The target is Mini-ribonuclease 3 from Erysipelotrichales: MMHSGNVLAFVGDAVLSLQVRQYLVEQGITKTKQLQETSVKFVSAMAQADYMKTLLDRNALTEEEMGIYKRGRNAKSASMAKNADVMSYRIATGFEALWGYLHMEGHQERLDELWKEYIETVEI

The starting design is a 72-residue minibinder: MLNAAFRRFRRDADETLRVNPFTLDQKDALDDIFFDAEDVAYESPDNDPQGDRDFERLKRQFNRLARRFLAQ

The two are predicted to dock like this:
């Protein structure tokens, strides 16, 4: 079944959150407040959009992956109307759609490759 | 393939959207044009005069619409 960009982003949000939480615990962060504060460096729309821009700039996406990114990026939602940084929000939704797609289709090696690179771009 | 011209436009468009008092509906309309330009830039091969003309047209459309919103 072909899923909408918002549905894929819904899944992708959870996938990324799990990756981030597990990673931060593995790095030795044990206080809940510090876990929450540090996770924002990965899960904020600005952080996701910044990383996504590097993928686009390097032409790192396959044609299929680009199509999924566009599907999320072009999806409209009522919550977007309340977001002052609309460009970052839309790019981040495309990023999350890509994450959700890779997870749901079982492209785990590709997902792990991109996640490993994303970790390297963020200072915790 | 995204090039330096597109990256400059992305930077300038982002700043324009950030520093001006556009409504969220106005920002959404400007973003639609911006992402059309992203698609043209990404999909155009190197040395593609039609892609270059389409990109420049979309840049002009973005700037024209932004000026119209600011004049309201």
């Amino acid at each position: 079944m072909m899923h909408s960009g918002n549905v894929l982003a819904f899944v992708g949000d959870a996938v990324l959150s799990l990756q981030v939480r597990q990673y931060l615990v593995e790095q030795g962060i044990t206080k809940t407040k510090q876990l929450q504060e540090t996770s924002v460096k990965f899960v904020s729309a600005m952080a996701q959009a910044d990383y996504m821009k590097t993928l686009l700039d390097r032409n790192a996406l396959t044609e299929e992956e680009m199509g999924i990114y566009k599907r999320g990026r072009n999806a409209k939602s009522a919550s977007m109307a309340k977001n002052a940084d609309v460009m970052s929000y839309r790019i981040a939704t495309g990023f999350e759609a890509l994450w959700g797609y890779l997870h749901m289709e079982g492209h785990q090696e590709r997902l792990d490759e991109l996640w490993k690179e994303y970790i390297e771009t963020v200072e915790i | 393939m995204l090039n330096a011209a597109f990256r400059r436009f992305r930077r300038d468009a982002d700043e324009t959207l950030r520093v001006n008092p556009f409504t969220l509906d106005q920002k959404d309309a400007l973003d639609d044009i911006f992402f059309d330009a992203e698609d043209v830039a990404y999909e155009s091969p190197d040395n593609d005069p039609q892609g270059d003309r389409d990109f420049e047209r979309l840049k002009r459309q973005f700037n024209r619409l932004a000026r119209r919103f600011l004049a309201q």

The site spans target helices and neighboring loops, mixing positive side chains (K53, K70, R73, R90) with nonpolar ones (L56, M66, V86, M87, I91). The binder meets it with helices 1 and 2. All structures and binding effects described here are computed, not measured. Each mutant is compared with the template, the best design up to that point.

## Position 34

What does F to V at position 34, in binder helix 2, do? Predicted binding is weaker, and the template stays. The phenylalanine rests against target M87, which a short valine may struggle to reach, though the mutant cannot be placed reliably enough to tell.

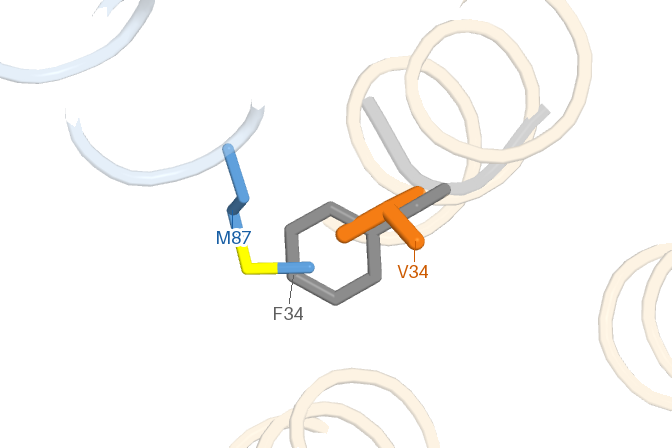
F to V at position 34, laid onto the template's pose, with the old side chain gray, the new one orange and target M87 blue. In every panel, a dashed line is a polar contact in that particular model; a bond that most other predictions lack is treated as absent in the text.

## Position 14

Does D to E at position 14, in helix 1, matter? Predicted affinity is far higher, and this mutant becomes the template. The aspartate touches target M87 but sits near the like charge of target D85. Glutamate keeps the M87 contact and forms a salt bridge with target K53, so its extra carbon probably brings the charge to a better partner.

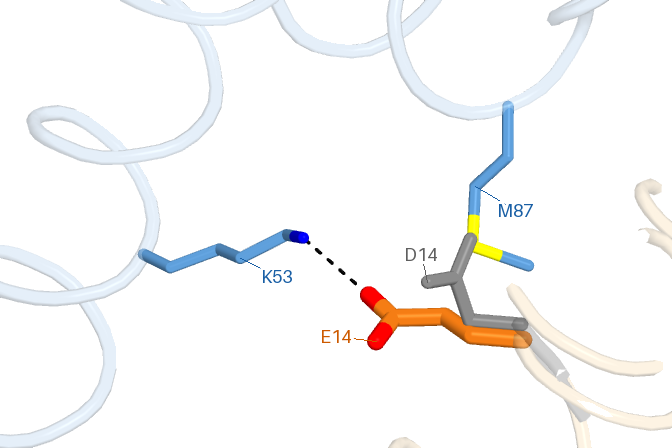
D to E at position 14, with target K53 and M87.

## Positions 10 and 39

What about R to K at position 10 with D to N at position 39? The pair is computed to be very unfavorable. In helix 1, lysine keeps neither arginine's salt bridge to target D57 nor its contact with target K53. In helix 2, asparagine trades target K70 and a salt bridge with R73 for M87. The binder sits differently, and neither edit can be blamed alone.

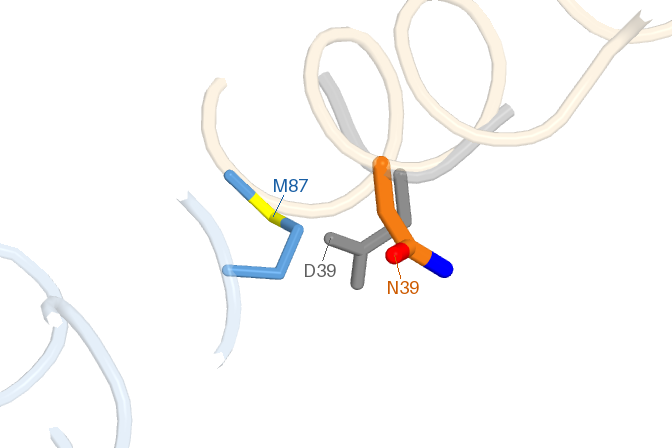
D to N at position 39, with target M87 and the old binder laid onto the new pose.

## Position 28

How does D to H at position 28, in helix 2, fare? It is predicted to boost binding greatly and joins E14 in the template. Aspartate's salt bridges with target K76 and R90 give way to histidine lying against target V86, while binder D32 also loses its bridge to K76. Packing here may be worth more than those charge pairs.

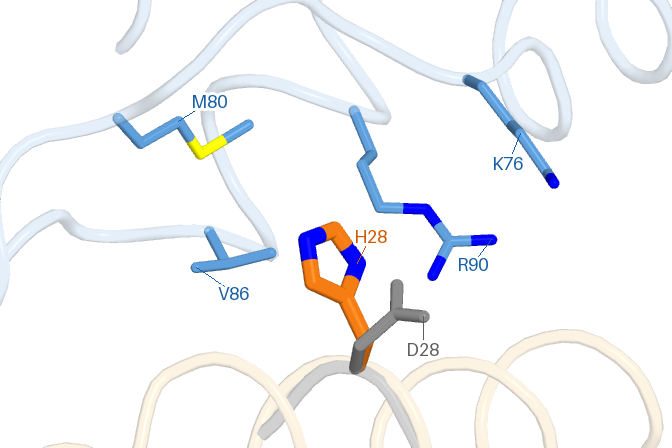
D to H at position 28, with target K76, M80, V86 and R90.

## Position 52

What follows from D to L at position 52, in helix 3? Predicted binding is much weaker. The aspartate has no consistent contact with the target, and the mutant's placement is uncertain, so the contacts do not explain this result.

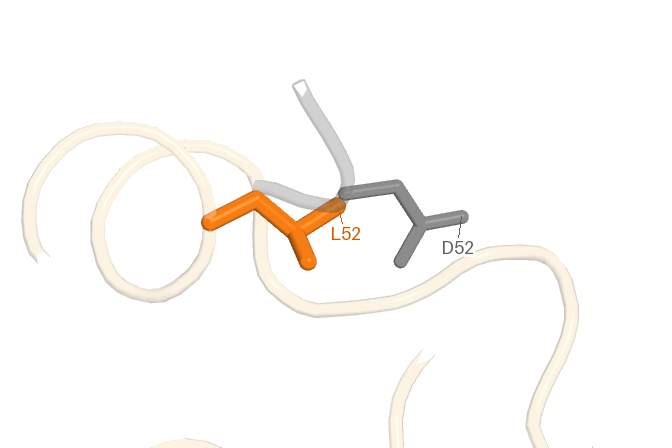
D to L at position 52, laid onto the template's pose, with no target residue near enough to draw.

## Position 24

Does L to Q at position 24, in helix 2, suit the site? Predicted affinity is lower. Leucine nestles against target loop residues M80, A81 and K82, whereas glutamine makes a hydrogen bond to the A81 backbone. That bond apparently does not repay the lost packing.

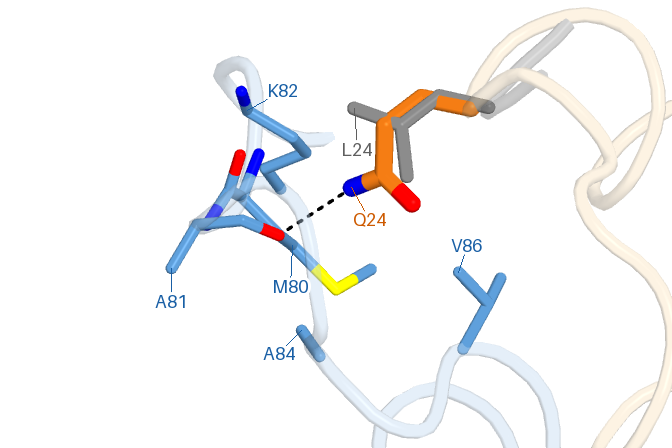
L to Q at position 24, with target M80, A81, K82, A84 and V86.

## Position 38

What happens with E to Y at position 38, in helix 2? It is predicted to diminish binding sharply. Glutamate hydrogen-bonds to target Y69 and forms a salt bridge with R73. The uncharged tyrosine leans on target L56 instead, probably a poor exchange for those polar links.

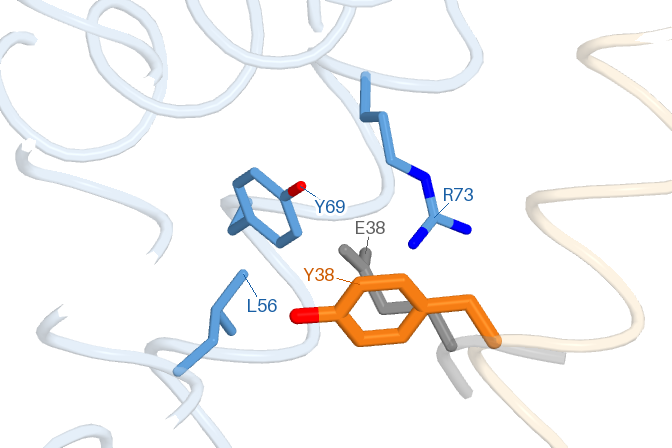
E to Y at position 38, with target L56, Y69 and R73.

## Positions 10 and 35

How do R to W at position 10 and F to Y at position 35 work together? Predicted affinity is far lower. In the template, R10 pairs with target D57, and F35 in helix 2 lies among target R73, M87, R90 and I91. Losing the charge or adding a hydroxyl could each be costly, but the edits come together and the mutant has no dependable placement.

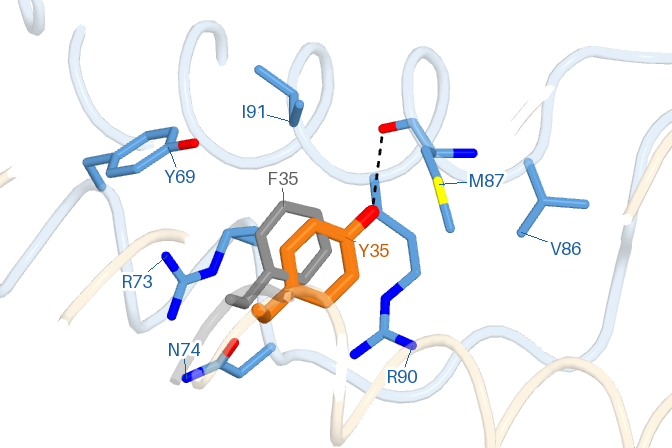
F to Y at position 35, with target residues including R73, M87, R90 and I91.

## Position 42

What is the effect of Y to H at position 42, in helix 2? It is computed to be unfavorable. Tyrosine spans target L56, N59 and M66 and hydrogen-bonds to the L61 backbone. Histidine touches only L56 and bonds to its backbone, suggesting that the smaller ring covers too little of this patch.

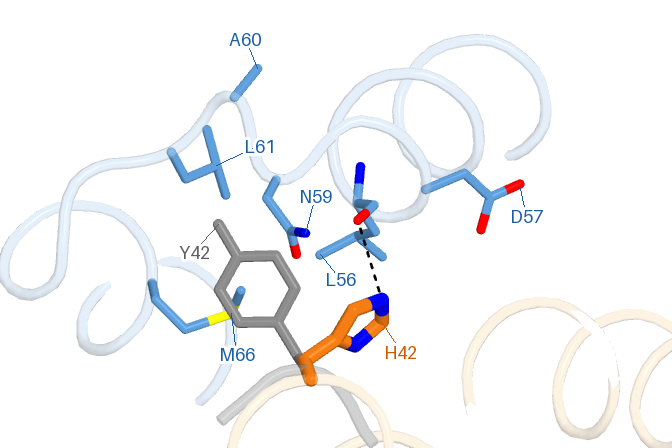
Y to H at position 42, with target residues including L56, N59, L61 and M66.

## Positions 34 and 35

What comes of F to N at position 34 plus F to D at position 35? Predicted binding is far weaker. Both rings contact target M87 in the template, and F35 also reaches target R73, R90 and I91. Small polar replacements plausibly leave this surface uncovered, although the mutant's arrangement and each edit's share are unresolved.

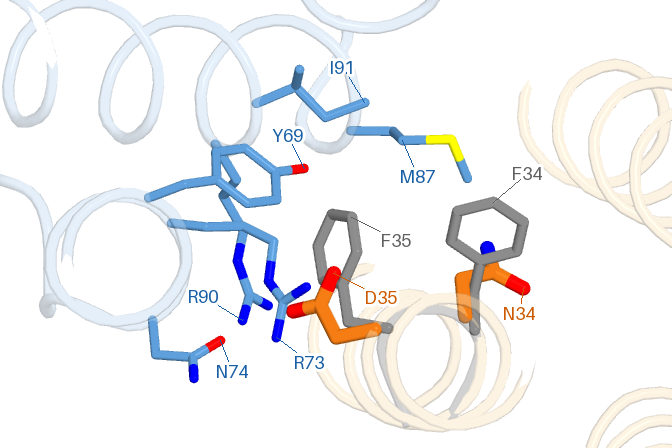
F to N at position 34 and F to D at position 35, laid onto the template's pose, with target residues including R73, M87, R90 and I91.

## Position 42 again

And Y to E at position 42? Predicted affinity is much lower. Glutamate keeps contact with target M66 and gains a salt bridge to K70, but gives up L56, N59 and the L61 backbone bond. As with histidine, tyrosine's broad coverage seems hard to replace, even with a complementary charge.

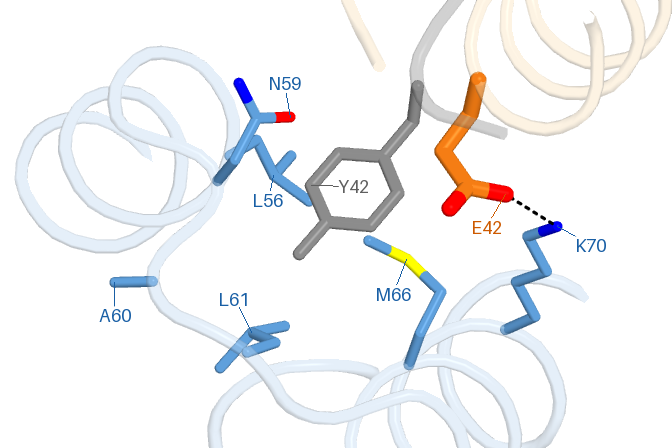
Y to E at position 42, with target residues including L56, L61, M66 and K70.

## Position 28 again

How does H to Q at position 28 compare? It is predicted to diminish binding. Histidine's contact with target V86 disappears, and glutamine only grazes target M80 and R90. Binder L24 and K27 also lose contacts with the target loop, so the histidine may help seat this end of helix 2.

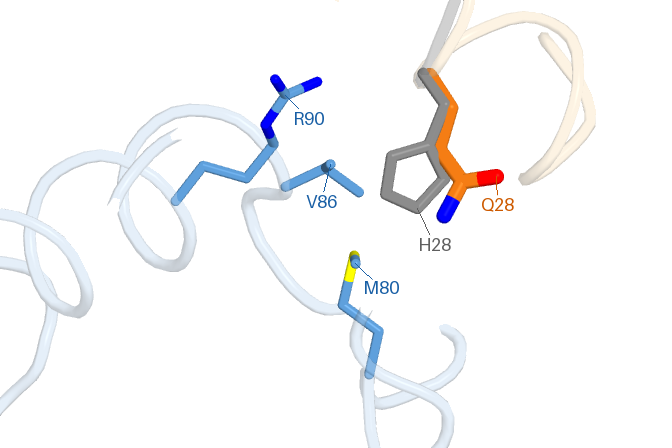
H to Q at position 28, with target M80, V86 and R90.

## Position 39

Does D to E at position 39 make a difference? It is computed to be strongly unfavorable. Glutamate preserves the salt bridge with target R73 but touches target M87 in place of K70, and the binder adopts another pose. Since the charge is unchanged, side-chain length is the likely problem.

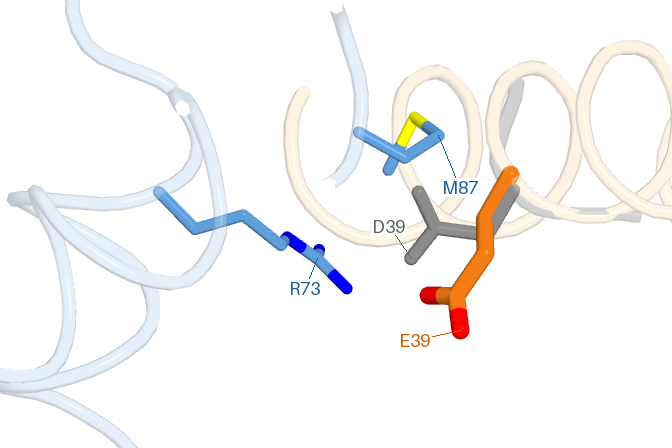
D to E at position 39, with target R73 and M87 and the old binder laid onto the new pose.

## Positions 10 and 35 again

What if R to Y at position 10 accompanies F to W at position 35? Predicted binding is much weaker, and no trustworthy arrangement emerges. Tyrosine cannot reproduce arginine's salt bridge to target D57, and tryptophan may crowd phenylalanine's place beside target M87 and I91. Either edit, or both, could be responsible.

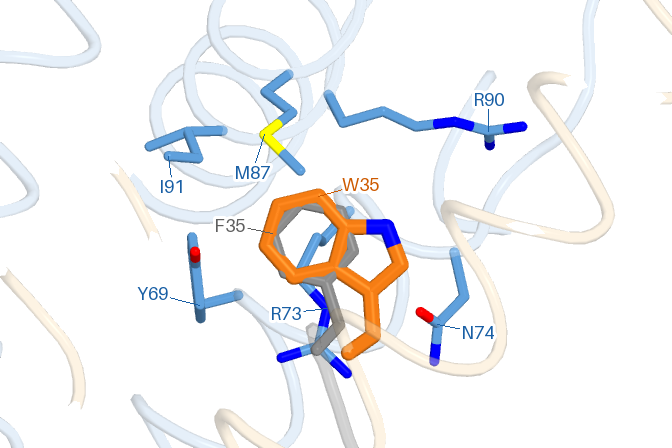
F to W at position 35, with target residues including R73, M87, R90 and I91.

## Another ring at position 28

Where does H to Y at position 28 lead? Predicted affinity is lower. Tyrosine lies against target K76 and R90 rather than V86. Aspartate and glutamine also miss V86, which supports the inference that this contact contributes to histidine's advantage.

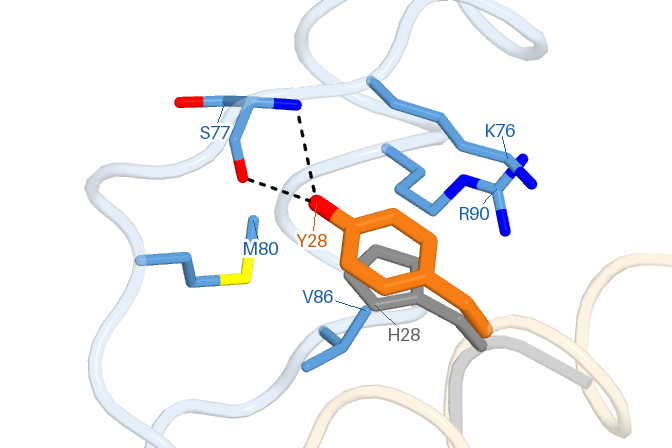
H to Y at position 28, with target K76, S77, M80, V86 and R90.

## Position 24 again

What does L to R at position 24 bring? It is predicted to diminish binding greatly. Arginine merely brushes target M80, where leucine fits against M80, A81 and K82. Lost packing is again a likely cause, perhaps compounded by a positive charge near target K82.

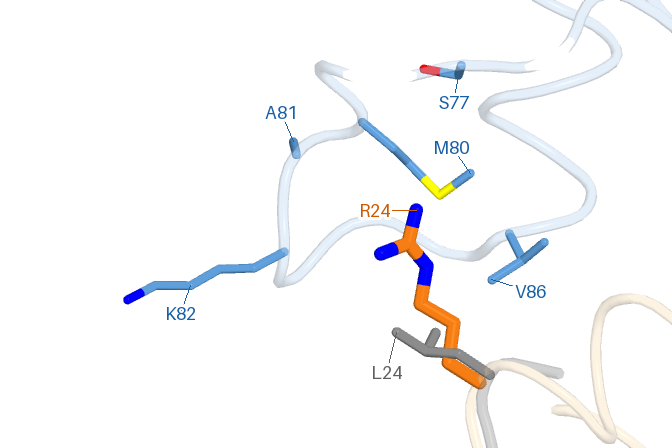
L to R at position 24, with target S77, M80, A81, K82 and V86.

## Positions 31 and 52

How does D to V at position 31 fare alongside D to L at position 52? Predicted binding is stronger, and both edits enter the template. In helix 2, D31 touches target M87 and bonds to its backbone, while valine fits against target V86, M87 and R90. Binder H28 gains contacts with R90, and binder L52 has no lasting target partner. The edit at 52 alone is computed to be very unfavorable on the same template, so the valine probably drives the gain through nonpolar packing, though it is never tried without L52.

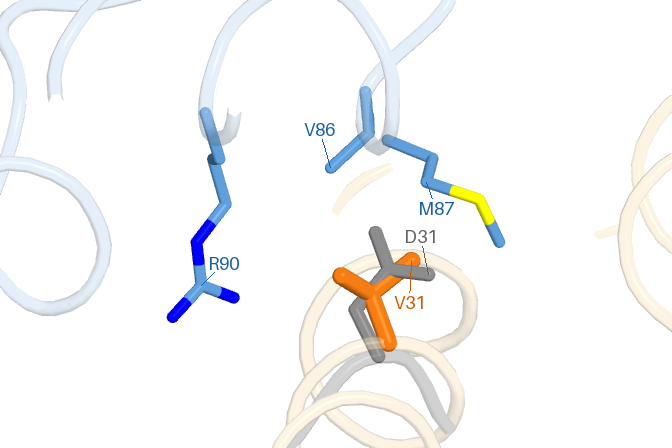
D to V at position 31, with target V86, M87 and R90.

## The resulting design

This last template is the best design overall: MLNAAFRRFRRDAEETLRVNPFTLDQKHALVDIFFDAEDVAYESPDNDPQGLRDFERLKRQFNRLARRFLAQ

It carries D to E at position 14, D to H at position 28, D to V at position 31 and D to L at position 52. Its predicted binding is far stronger than that of the starting design, and its interface is modelled with confidence.

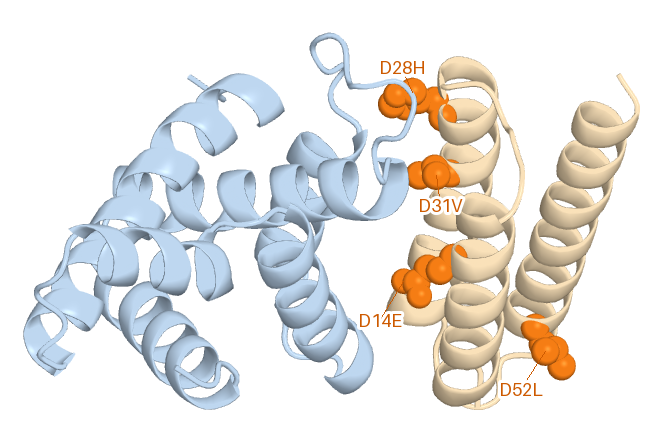
The whole final complex, with the target pale blue, the binder pale orange and side chains that differ from the start as orange spheres.

## What this target wants

Around target V86, M87, R90 and I91, the predictions favor close packing from binder helix 2: histidine at 28, valine at 31 and phenylalanines at 34 and 35, although position 35 is only edited in pairs. On either side, they favor leucine at 24 against the target's M80 loop and tyrosine at 42 across target L56 and M66.

They also favor charges with the proper reach: binder E14 for target K53, and binder E38 and D39 for target R73. Binder R10, paired with target D57, appears worth keeping, again on the evidence of paired edits only.

The predictions argue against a smaller side chain at 34, polar or charged replacements at 24, tyrosine at 38, a longer acid at 39, and histidine or glutamate at 42. Despite the site's many positive residues, an acid is not automatically useful: at binder positions 28 and 42, predicted binding is stronger with a well-fitted ring than with a salt bridge.